The target is a phage-related protein from Bacillales, possibly just one domain of it. Its site combines a helical stretch, bearing lysines and exposed aromatic rings, with neighbouring loops and strands.

Target sequence: MFIIQNIETEFYLKHNGSESLEHPYIEVACPGDAEAFSSLKHAKYAVTWYCDMFKKWRIIDVYEGKSYVKNKIFEFVLEEAM

Starting antibody Fv: VH: EVQLQQSGAELVRAGSSVKMSCKASGYTYTYAIYNWVKQRPGQGLEWIGYIYTYNGNTKYNEKFKGKTTLTVDKSSSTAYMQLRSLTSEDSAVYFCARWDLWTPYVLREYWGQGTTLTVSS VL: DIQMTQTTSSLSASLGDRVTISCRASQDIDFFLNWYQQKPDGTVSLLIYYADDLQSGVPSRFSGSGSGTDYSLTISNLEQEDIATYFCQQDNPEAITFGGGTKLEIK

Predicted structure:
């Protein structure tokens, strides 16, 4: 299970549920309210095309405790722990 | 269903500019990406650039920077592409394609019929 | 730029055949690979996005596979309406590139 976090605000991505909002996704404070992506593949796609490209995002593997970020050549890589 | 209607064929002189349109109709999300694609006769597809409707952010193929300007008018659901300093190399069919930004699990992409541009000397 | 290579430019097959079209990227593209169909009348449509996800309304006889640098489009039970040119495309947001296309003809 994967969730997406804005690195700067530490808020999480959630689908807005409404076509009338500016974004298909909003940011929420509680990780329990975050959209759960079923695969790393789809979480990567969401970050790539559905998130603000001028912000920085982290994909969190909730069960494995791992995080992924884009490197400077725009590849998703495992974020180094501490 | 979203349908994209592109503006009609253009015959223009070398050195001039042209602005084409791509109008979306039917049920649409307000948050989309428009891609523009070039196809010369008998050739493959070449990506020109894209524009987000939400904030107007663009990305251009380096080959088309300086040649191309992409804009969008959200109130009319119309995307525009302007080409400047036209040469015979710009004679092609130009497609627009719209990605509806709703969920990454159900992508919907629509293509216009293409606009034929002929550049004469 | 990431170069996309479709080594087979033209392919002939019989109705009912299973056809596979290949596409190779010059570097790992991490499933960011789409397949497009261009009919003889020039109309273009998306078939497959993100390597193996089928666009809504596309017949289930189309499927995508692959990883890393090597990707394939498979058409099962080939039909007359599948006469078209098939393009792969990688969609790195910094620079999108198409393969050269594979023209499919029916014997």
């Amino acid at each position: 299970m994967f969730i997406i976090q804005n690195i700067e605000t530490e808020f999480y991505l959630k689908h807005n549920g409404s076509e009338s909002l500016e974004h298909p996704y909003i940011e929420v404070a509680c990780p329990g309210d975050a959209e759960a992506f079923s695969s790393l593949k789809h979480a990567k796609y969401a970050v790539t095309w559905y998130c603000d490209m001028f912000k920085k995002w982290r994909i969190i593997d909730v069960y494995e405790g791992k995080s992924y970020v884009k490197n400077k050549i725009f590849e998703f890589v495992l974020e180094e722990a501490m | 269903e979203v349908q994209l209607q592109q503006s009609g064929a253009e015959l223009v002189r070398a050195g001039s500019s042209v602005k084409m349109s791509c109008k979306a109709s039917g049920y649409t999300y307000t948050y989309a990406i428009y891609n523009w694609v070039k196809q010369r006769p008998g050739q493959g597809l070449e990506w020109i650039g894209y524009i987000y409707t939400y904030n107007g952010n663009t990305k251009y193929n380096e080959k088309f920077k300086g040649k191309t300007t992409l804009t969008v008018d959200k109130s009319s659901s119309t995307a525009y592409m302007q080409l400047r300093s036209l040469t015979s190399e710009d004679s092609a069919v130009y497609f627009c394609a719209r990605w509806d930004l709703w969920t990454p699990y159900v992508l919907r992409e629509y293509w216009g019929q293409g606009t034929t541009l002929t550049v004469s000397s | 730029d990431i170069q996309m290579t479709q080594t087979t430019s033209s392919l002939s097959a019989s109705l009912g055949d299973r056809v596979t079209i290949s596409c190779r990227a010059s570097q790992d593209i991490d499933f960011f690979l789409n397949w497009y169909q261009q009919k003889p009348d020039g109309t273009v449509s998306l078939l497959i996005y993100y390597a193996d996800d089928l666009q809504s309304g596309v017949p289930s006889r189309f499927s995508g596979s692959g990883s890393g640098t090597d990707y394939s489009l498979t058409i099962s039970n080939l039909e007359q309406e599948d006469i078209a040119t098939y393009f792969c495309q990688q969609d790195n947001p910094e620079a999108i590139t198409f393969g050269g296309g594979t023209k499919l003809e029916i014997k």

Numbering runs sequentially along each chain, not by an antibody scheme. Binder residues carry VH or VL, and all others belong to the target. Every structure and binding change here was computed rather than measured, reflecting how a structure prediction model rated each variant's interface.

In the starting model, both chains surrounded Trp49, VL faced the helical stretch from Lys41 to Thr48, and VH reached the loops around His23 and Met53.

Trial 1 combined VH P104V with VL F32H. The proline rested against Phe37, Tyr45, Ala46 and Tyr50, and the phenylalanine against Lys44, Tyr45 and Thr48. The variant underperformed the starting design in silico. Valine kept the proline's partners and added His42, but histidine retained only Thr48. The smaller, more polar ring probably covered the helix less well, though losing proline's rigidity may also have mattered.

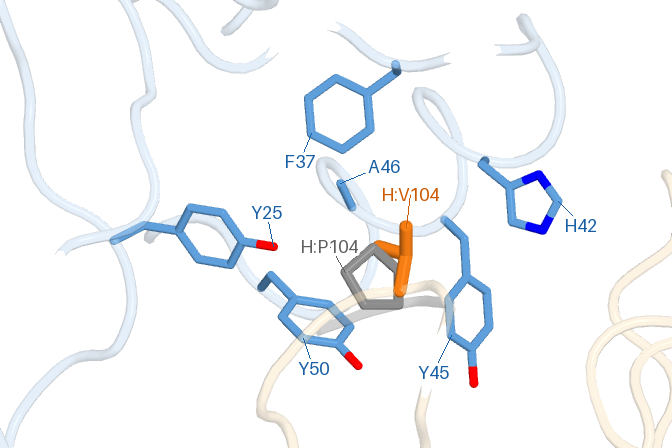
VH P104V near Phe37, His42, Tyr45, Ala46 and Tyr50, with the old side chain gray, the new one orange and target residues blue. These views use one predicted model apiece and draw its polar contacts as dashes; the text follows the consensus of the predictions, so the two can differ.

Trial 2 tested VH Y29L and VH T103N, where tyrosine lay against Glu19 and threonine's backbone hydrogen-bonded to Tyr50. Predicted stability was essentially unchanged. Both replacements merely grazed the target, while VH Thr30 gained hydrogen bonds to the Leu21 backbone, perhaps offsetting the losses.

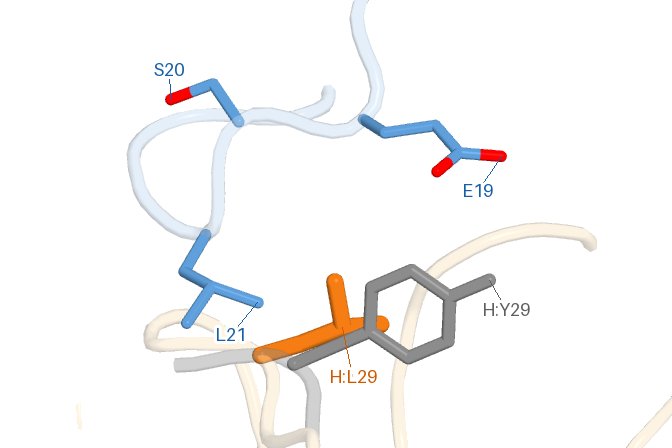
VH Y29L beside Glu19, Ser20 and Leu21.

In trial 3, VH Y52F came with VL E94Q. The tyrosine touched Met53 and hydrogen-bonded to the Trp49 backbone, and the glutamate met Phe74. The pair matched the starting design in silico. Phenylalanine kept Met53 without the hydrogen bond and glutamine only brushed Phe74, suggesting that neither the hydroxyl nor the charge was essential.

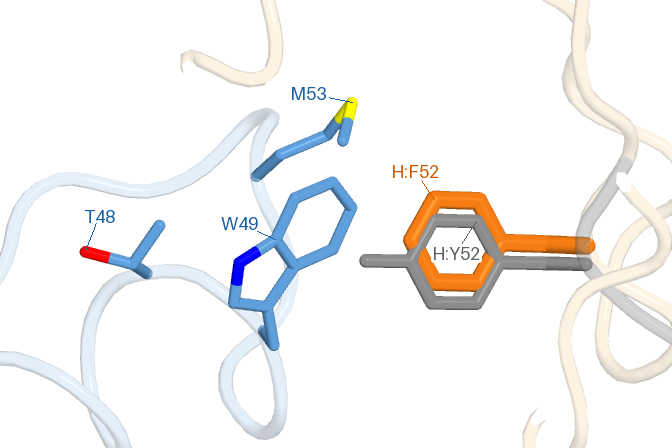
VH Y52F with Thr48, Trp49 and Met53.

Trial 4 introduced VH Y29F at the Glu19 contact and VH L107Q, where leucine skimmed Tyr45 and Tyr50. Computed stability again stayed level. Phenylalanine preserved the Glu19 contact, and glutamine hydrogen-bonded to Tyr45. VH Trp99 also reached Tyr45 as VL Tyr49 left it, so that ring may simply have traded partners.

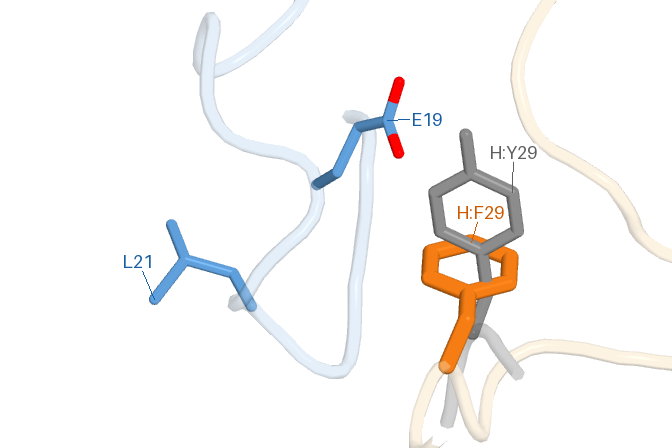
VH Y29F near Glu19 and Leu21.

Trial 5 paired VL F32I with VL Y50D. The phenylalanine covered Lys44, Tyr45 and Thr48, while the tyrosine lay against Lys41 and Tyr45 and hydrogen-bonded with Lys41. These substitutions were predicted to destabilize the complex severely. The variant could not be placed reliably, so its contacts are unknown. Removing both rings plausibly stripped away much of the surface that fitted the helix.

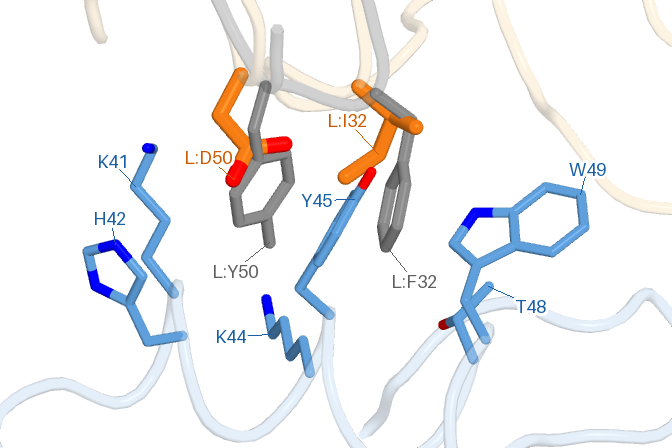
VL F32I and VL Y50D laid onto the earlier design's pose, with Lys41, His42, Lys44, Tyr45, Thr48 and Trp49.

Trial 6 made VH E109D and VL Q55E, at positions with no persistent target contact. This variant outperformed the starting design in silico and became the best design so far. Neither new residue engaged the target. Elsewhere, VH Tyr29 moved from Glu19 to Leu21, VH Thr30 hydrogen-bonded to the Leu21 backbone, and VH Tyr31 left Glu22 and His23. An indirect effect on loop positioning is possible, but the contacts do not explain the gain.

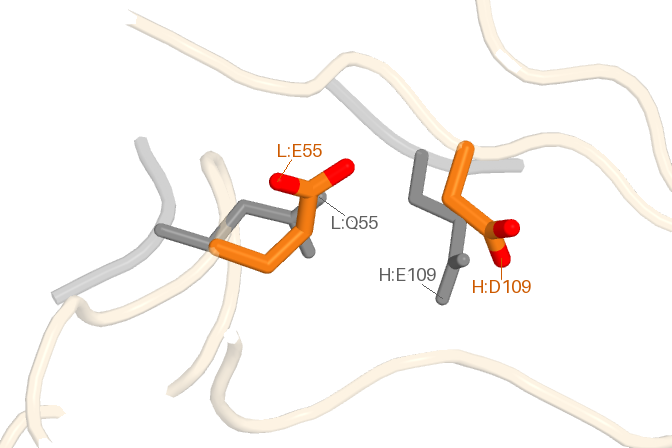
VH E109D and VL Q55E, with no target residue close enough to draw.

On that new background, trial 7 tried VH Y54Q, at the His23 contact, with VL F32Q, at the ring covering Lys44, Tyr45 and Thr48. It underperformed by a wide margin in silico. VH Gln54 hydrogen-bonded to His23, but VL Gln32 only grazed Thr48, and VL Asp91 lost its hydrogen bond to Trp49, as it also had in trial 1. A flexible amide was probably a poor stand-in for a ring on the helix, although the VH substitution may share responsibility.

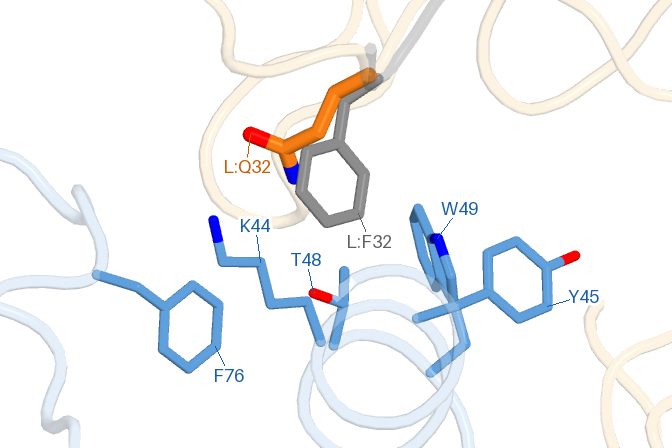
VL F32Q with Lys44, Tyr45, Thr48, Trp49 and Phe76.

Trial 8 brought together VH Y31F and VL D91Y. The tyrosine touched Pro24 and hydrogen-bonded to the Tyr50 backbone, while the aspartate sat against Trp49 and hydrogen-bonded to it. The prediction was a strongly destabilized complex. VH Phe31 spread over Glu22, His23, Pro24 and Tyr50, and VL Tyr91 still touched Trp49, but both hydrogen bonds disappeared. VH Pro104 also lost Phe37 and Tyr50, suggesting that extra bulk beside Trp49 disturbed the neighbouring loop.

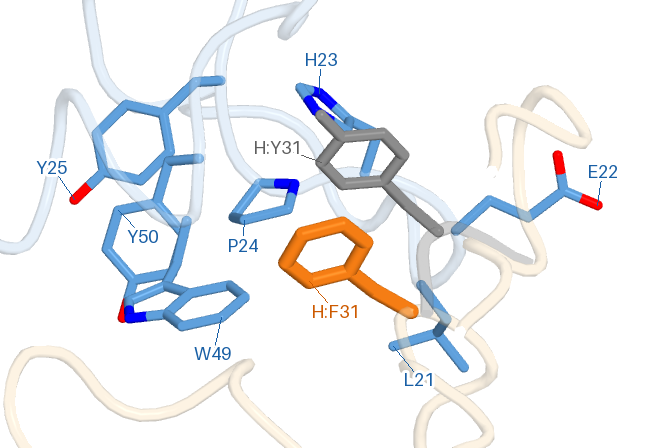
VH Y31F among Leu21, Glu22, His23, Pro24, Trp49 and Tyr50.

Trial 9 used VH N57I and VH T103V, where asparagine met Phe54 and threonine lightly touched His15 and Tyr50. It neither outperformed nor underperformed the best design so far in silico. Isoleucine kept Phe54 and valine settled against His15, but VH Tyr54 lost His23 and VH Tyr105 its hydrogen bond to Glu35. Any benefit from nonpolar contact may have been cancelled out.

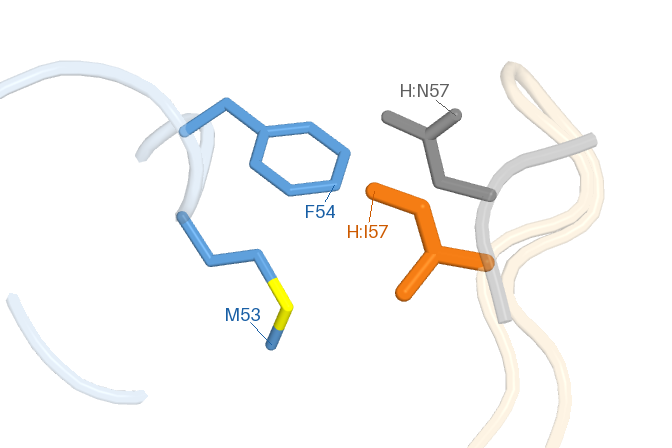
VH N57I next to Met53 and Phe54.

Trial 10 changed adjacent residues with VH T30K and VH Y31I. The threonine hydrogen-bonded to the backbone of Leu21 and Glu22, and the tyrosine engaged Pro24 and the Tyr50 backbone. Predicted stability held steady. Lysine lay against Glu22 without a salt bridge, and isoleucine kept Pro24. The lost hydrogen bonds seemed dispensable, which points toward VL D91Y as the likelier problem in trial 8.

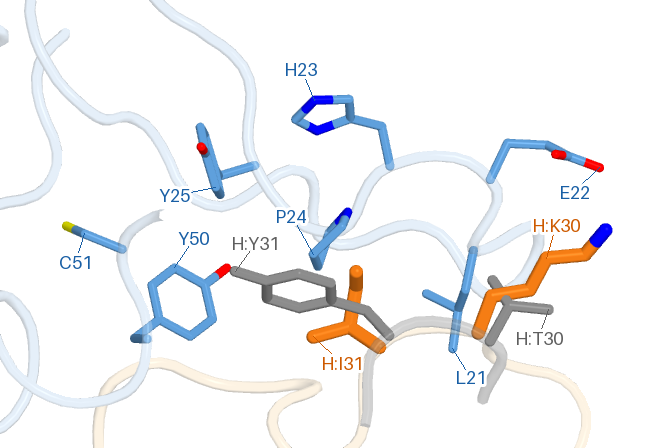
VH T30K and VH Y31I near Leu21, Glu22, His23, Pro24 and Tyr50.

Trial 11 revisited VH Y29L, where the tyrosine now touched Leu21, alongside VL D91T, at the aspartate hydrogen-bonded to Trp49. The complex was predicted to be about as stable as before. Leucine kept Leu21, and threonine stayed against Trp49 without the hydrogen bond. Compact size therefore seemed more important than charge at VL 91.

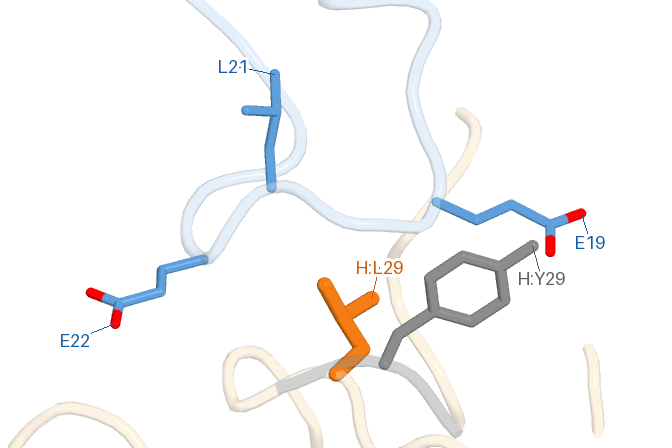
VH Y29L with Glu19, Leu21 and Glu22.

In trial 12, VH Y52S accompanied VH V106Y. The tyrosine rested on Met53 and Phe54, whereas the valine had no lasting target contact. In silico, the variant badly underperformed the best design so far. Serine lost hold of the target, the new tyrosine only skimmed Tyr50, and VH Leu101 shifted from Trp49 to Tyr50. Either lost nonpolar cover at Met53 or added bulk in CDR-H3 could have been responsible.

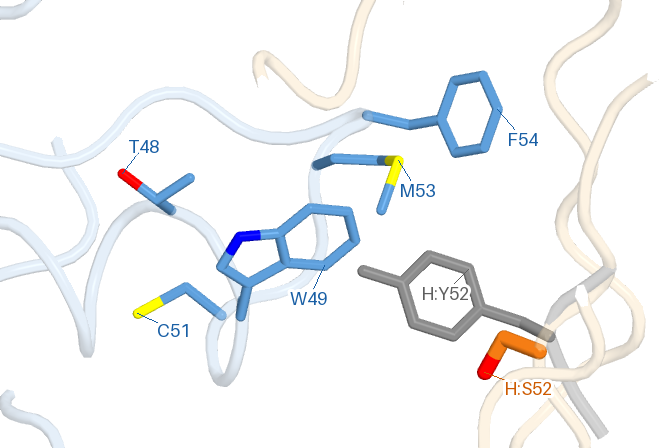
VH Y52S facing Thr48, Trp49, Cys51, Met53 and Phe54.

Trial 13 paired VH Y52V with VL I96L, replacing that same tyrosine and an isoleucine that only brushed Trp49. The pair was predicted to stabilize the complex and was carried forward. Valine made only slight contact with Met53, but leucine fitted against Trp49, and the VL Asp91 backbone gained a hydrogen bond to that residue. A snugger enclosure of the indole is a plausible explanation. A ring at VH 52 was apparently unnecessary, so its removal alone is unlikely to explain trial 12.

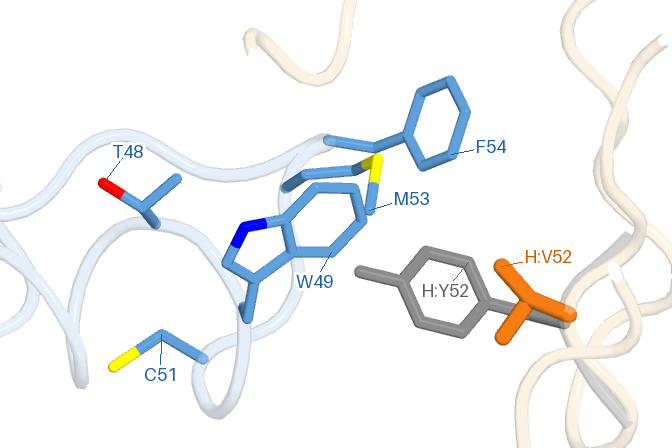
VH Y52V facing Thr48, Trp49, Cys51, Met53 and Phe54.

Trial 14 combined VH Y29K and VL D53Y. The tyrosine was back against Glu19, and the aspartate hydrogen-bonded to His42. Together they were predicted to destabilize the complex. Lysine hydrogen-bonded to the Ser20 backbone, and the new tyrosine both touched and hydrogen-bonded to His42, but VL Tyr50 lost His42 and VH Tyr105 lost Glu35. The ring may have crowded its neighbours while removing a negative charge near Lys41, though the lysine's share is unresolved.

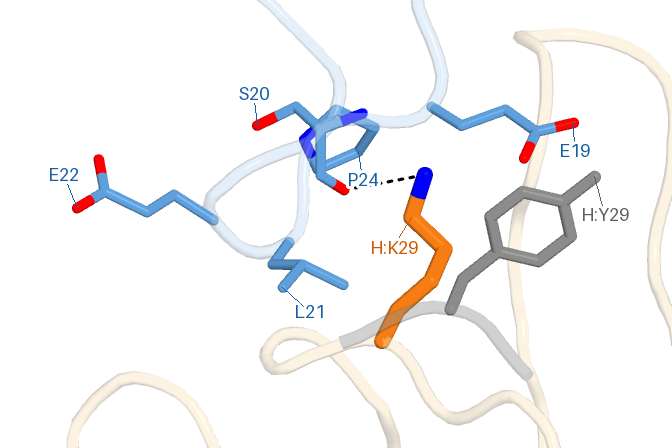
VH Y29K near Glu19, Ser20, Leu21, Glu22 and Pro24.

Trial 15 tested VH Y105V with VL A51Q. The tyrosine touched Glu35 and Phe37 and hydrogen-bonded to Glu35 and the Ala36 backbone, while the alanine had no regular target partner. The variant outperformed the best design so far in silico, and both substitutions were kept. Valine gave up those hydrogen bonds and nestled against Phe37 and His42, and glutamine reached Lys41 with a hydrogen bond. Either the compact nonpolar fit or the extra partner for lysine could account for the gain.

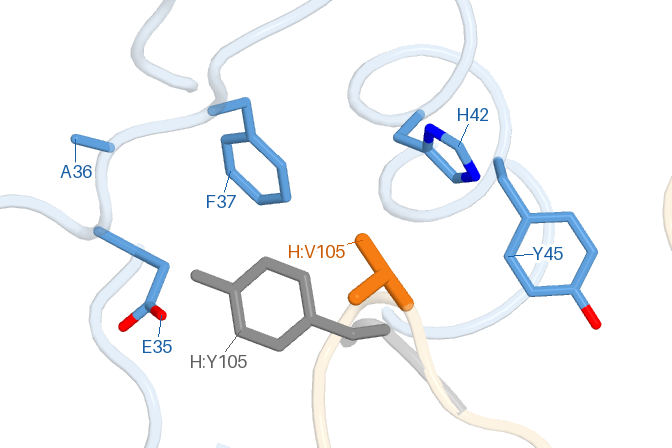
VH Y105V with Glu35, Ala36, Phe37, His42 and Tyr45.

That variant was the best overall, carrying VH Y52V, Y105V and E109D with VL A51Q, Q55E and I96L. It far outperformed the starting design in silico, with a confidently modelled interface.

Final design: VH: EVQLQQSGAELVRAGSSVKMSCKASGYTYTYAIYNWVKQRPGQGLEWIGYIVTYNGNTKYNEKFKGKTTLTVDKSSSTAYMQLRSLTSEDSAVYFCARWDLWTPVVLRDYWGQGTTLTVSS VL: DIQMTQTTSSLSASLGDRVTISCRASQDIDFFLNWYQQKPDGTVSLLIYYQDDLESGVPSRFSGSGSGTDYSLTISNLEQEDIATYFCQQDNPEALTFGGGTKLEIK

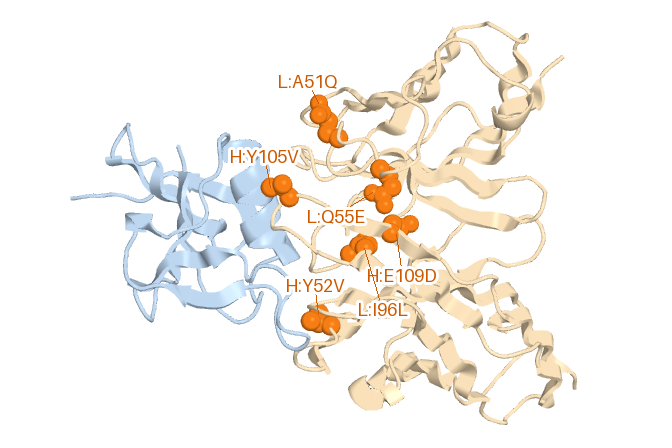
The whole final complex, with the target pale blue, the binder pale orange and side chains that differ from the start as orange spheres.

For this target, the predictions favor a close, largely nonpolar enclosure of Trp49, built from VH Ile33, Tyr50, Trp99 and Leu101 with VL Pro93 and Leu96, and a compact aspartate or threonine at VL 91. Along the helix, they favor aromatic rings at VL 32 and VL 50, bordered by acidic or polar groups: VL Asp30 for Lys44, VL Gln51 and Asp52 for Lys41, and VL Asp53 for His42. Compact nonpolar residues such as VH Pro104 and Val105 suited the Phe37 patch, while VH 29 to 31 tolerated several side chains.

Since substitutions always came in pairs, individual assignments remain inferences. With that caveat, the predictions argue against stripping the rings from VL 32 and VL 50, putting bulky aromatics at VL 53, VL 91 or VH 106, or trading a good nonpolar fit for an isolated hydrogen bond.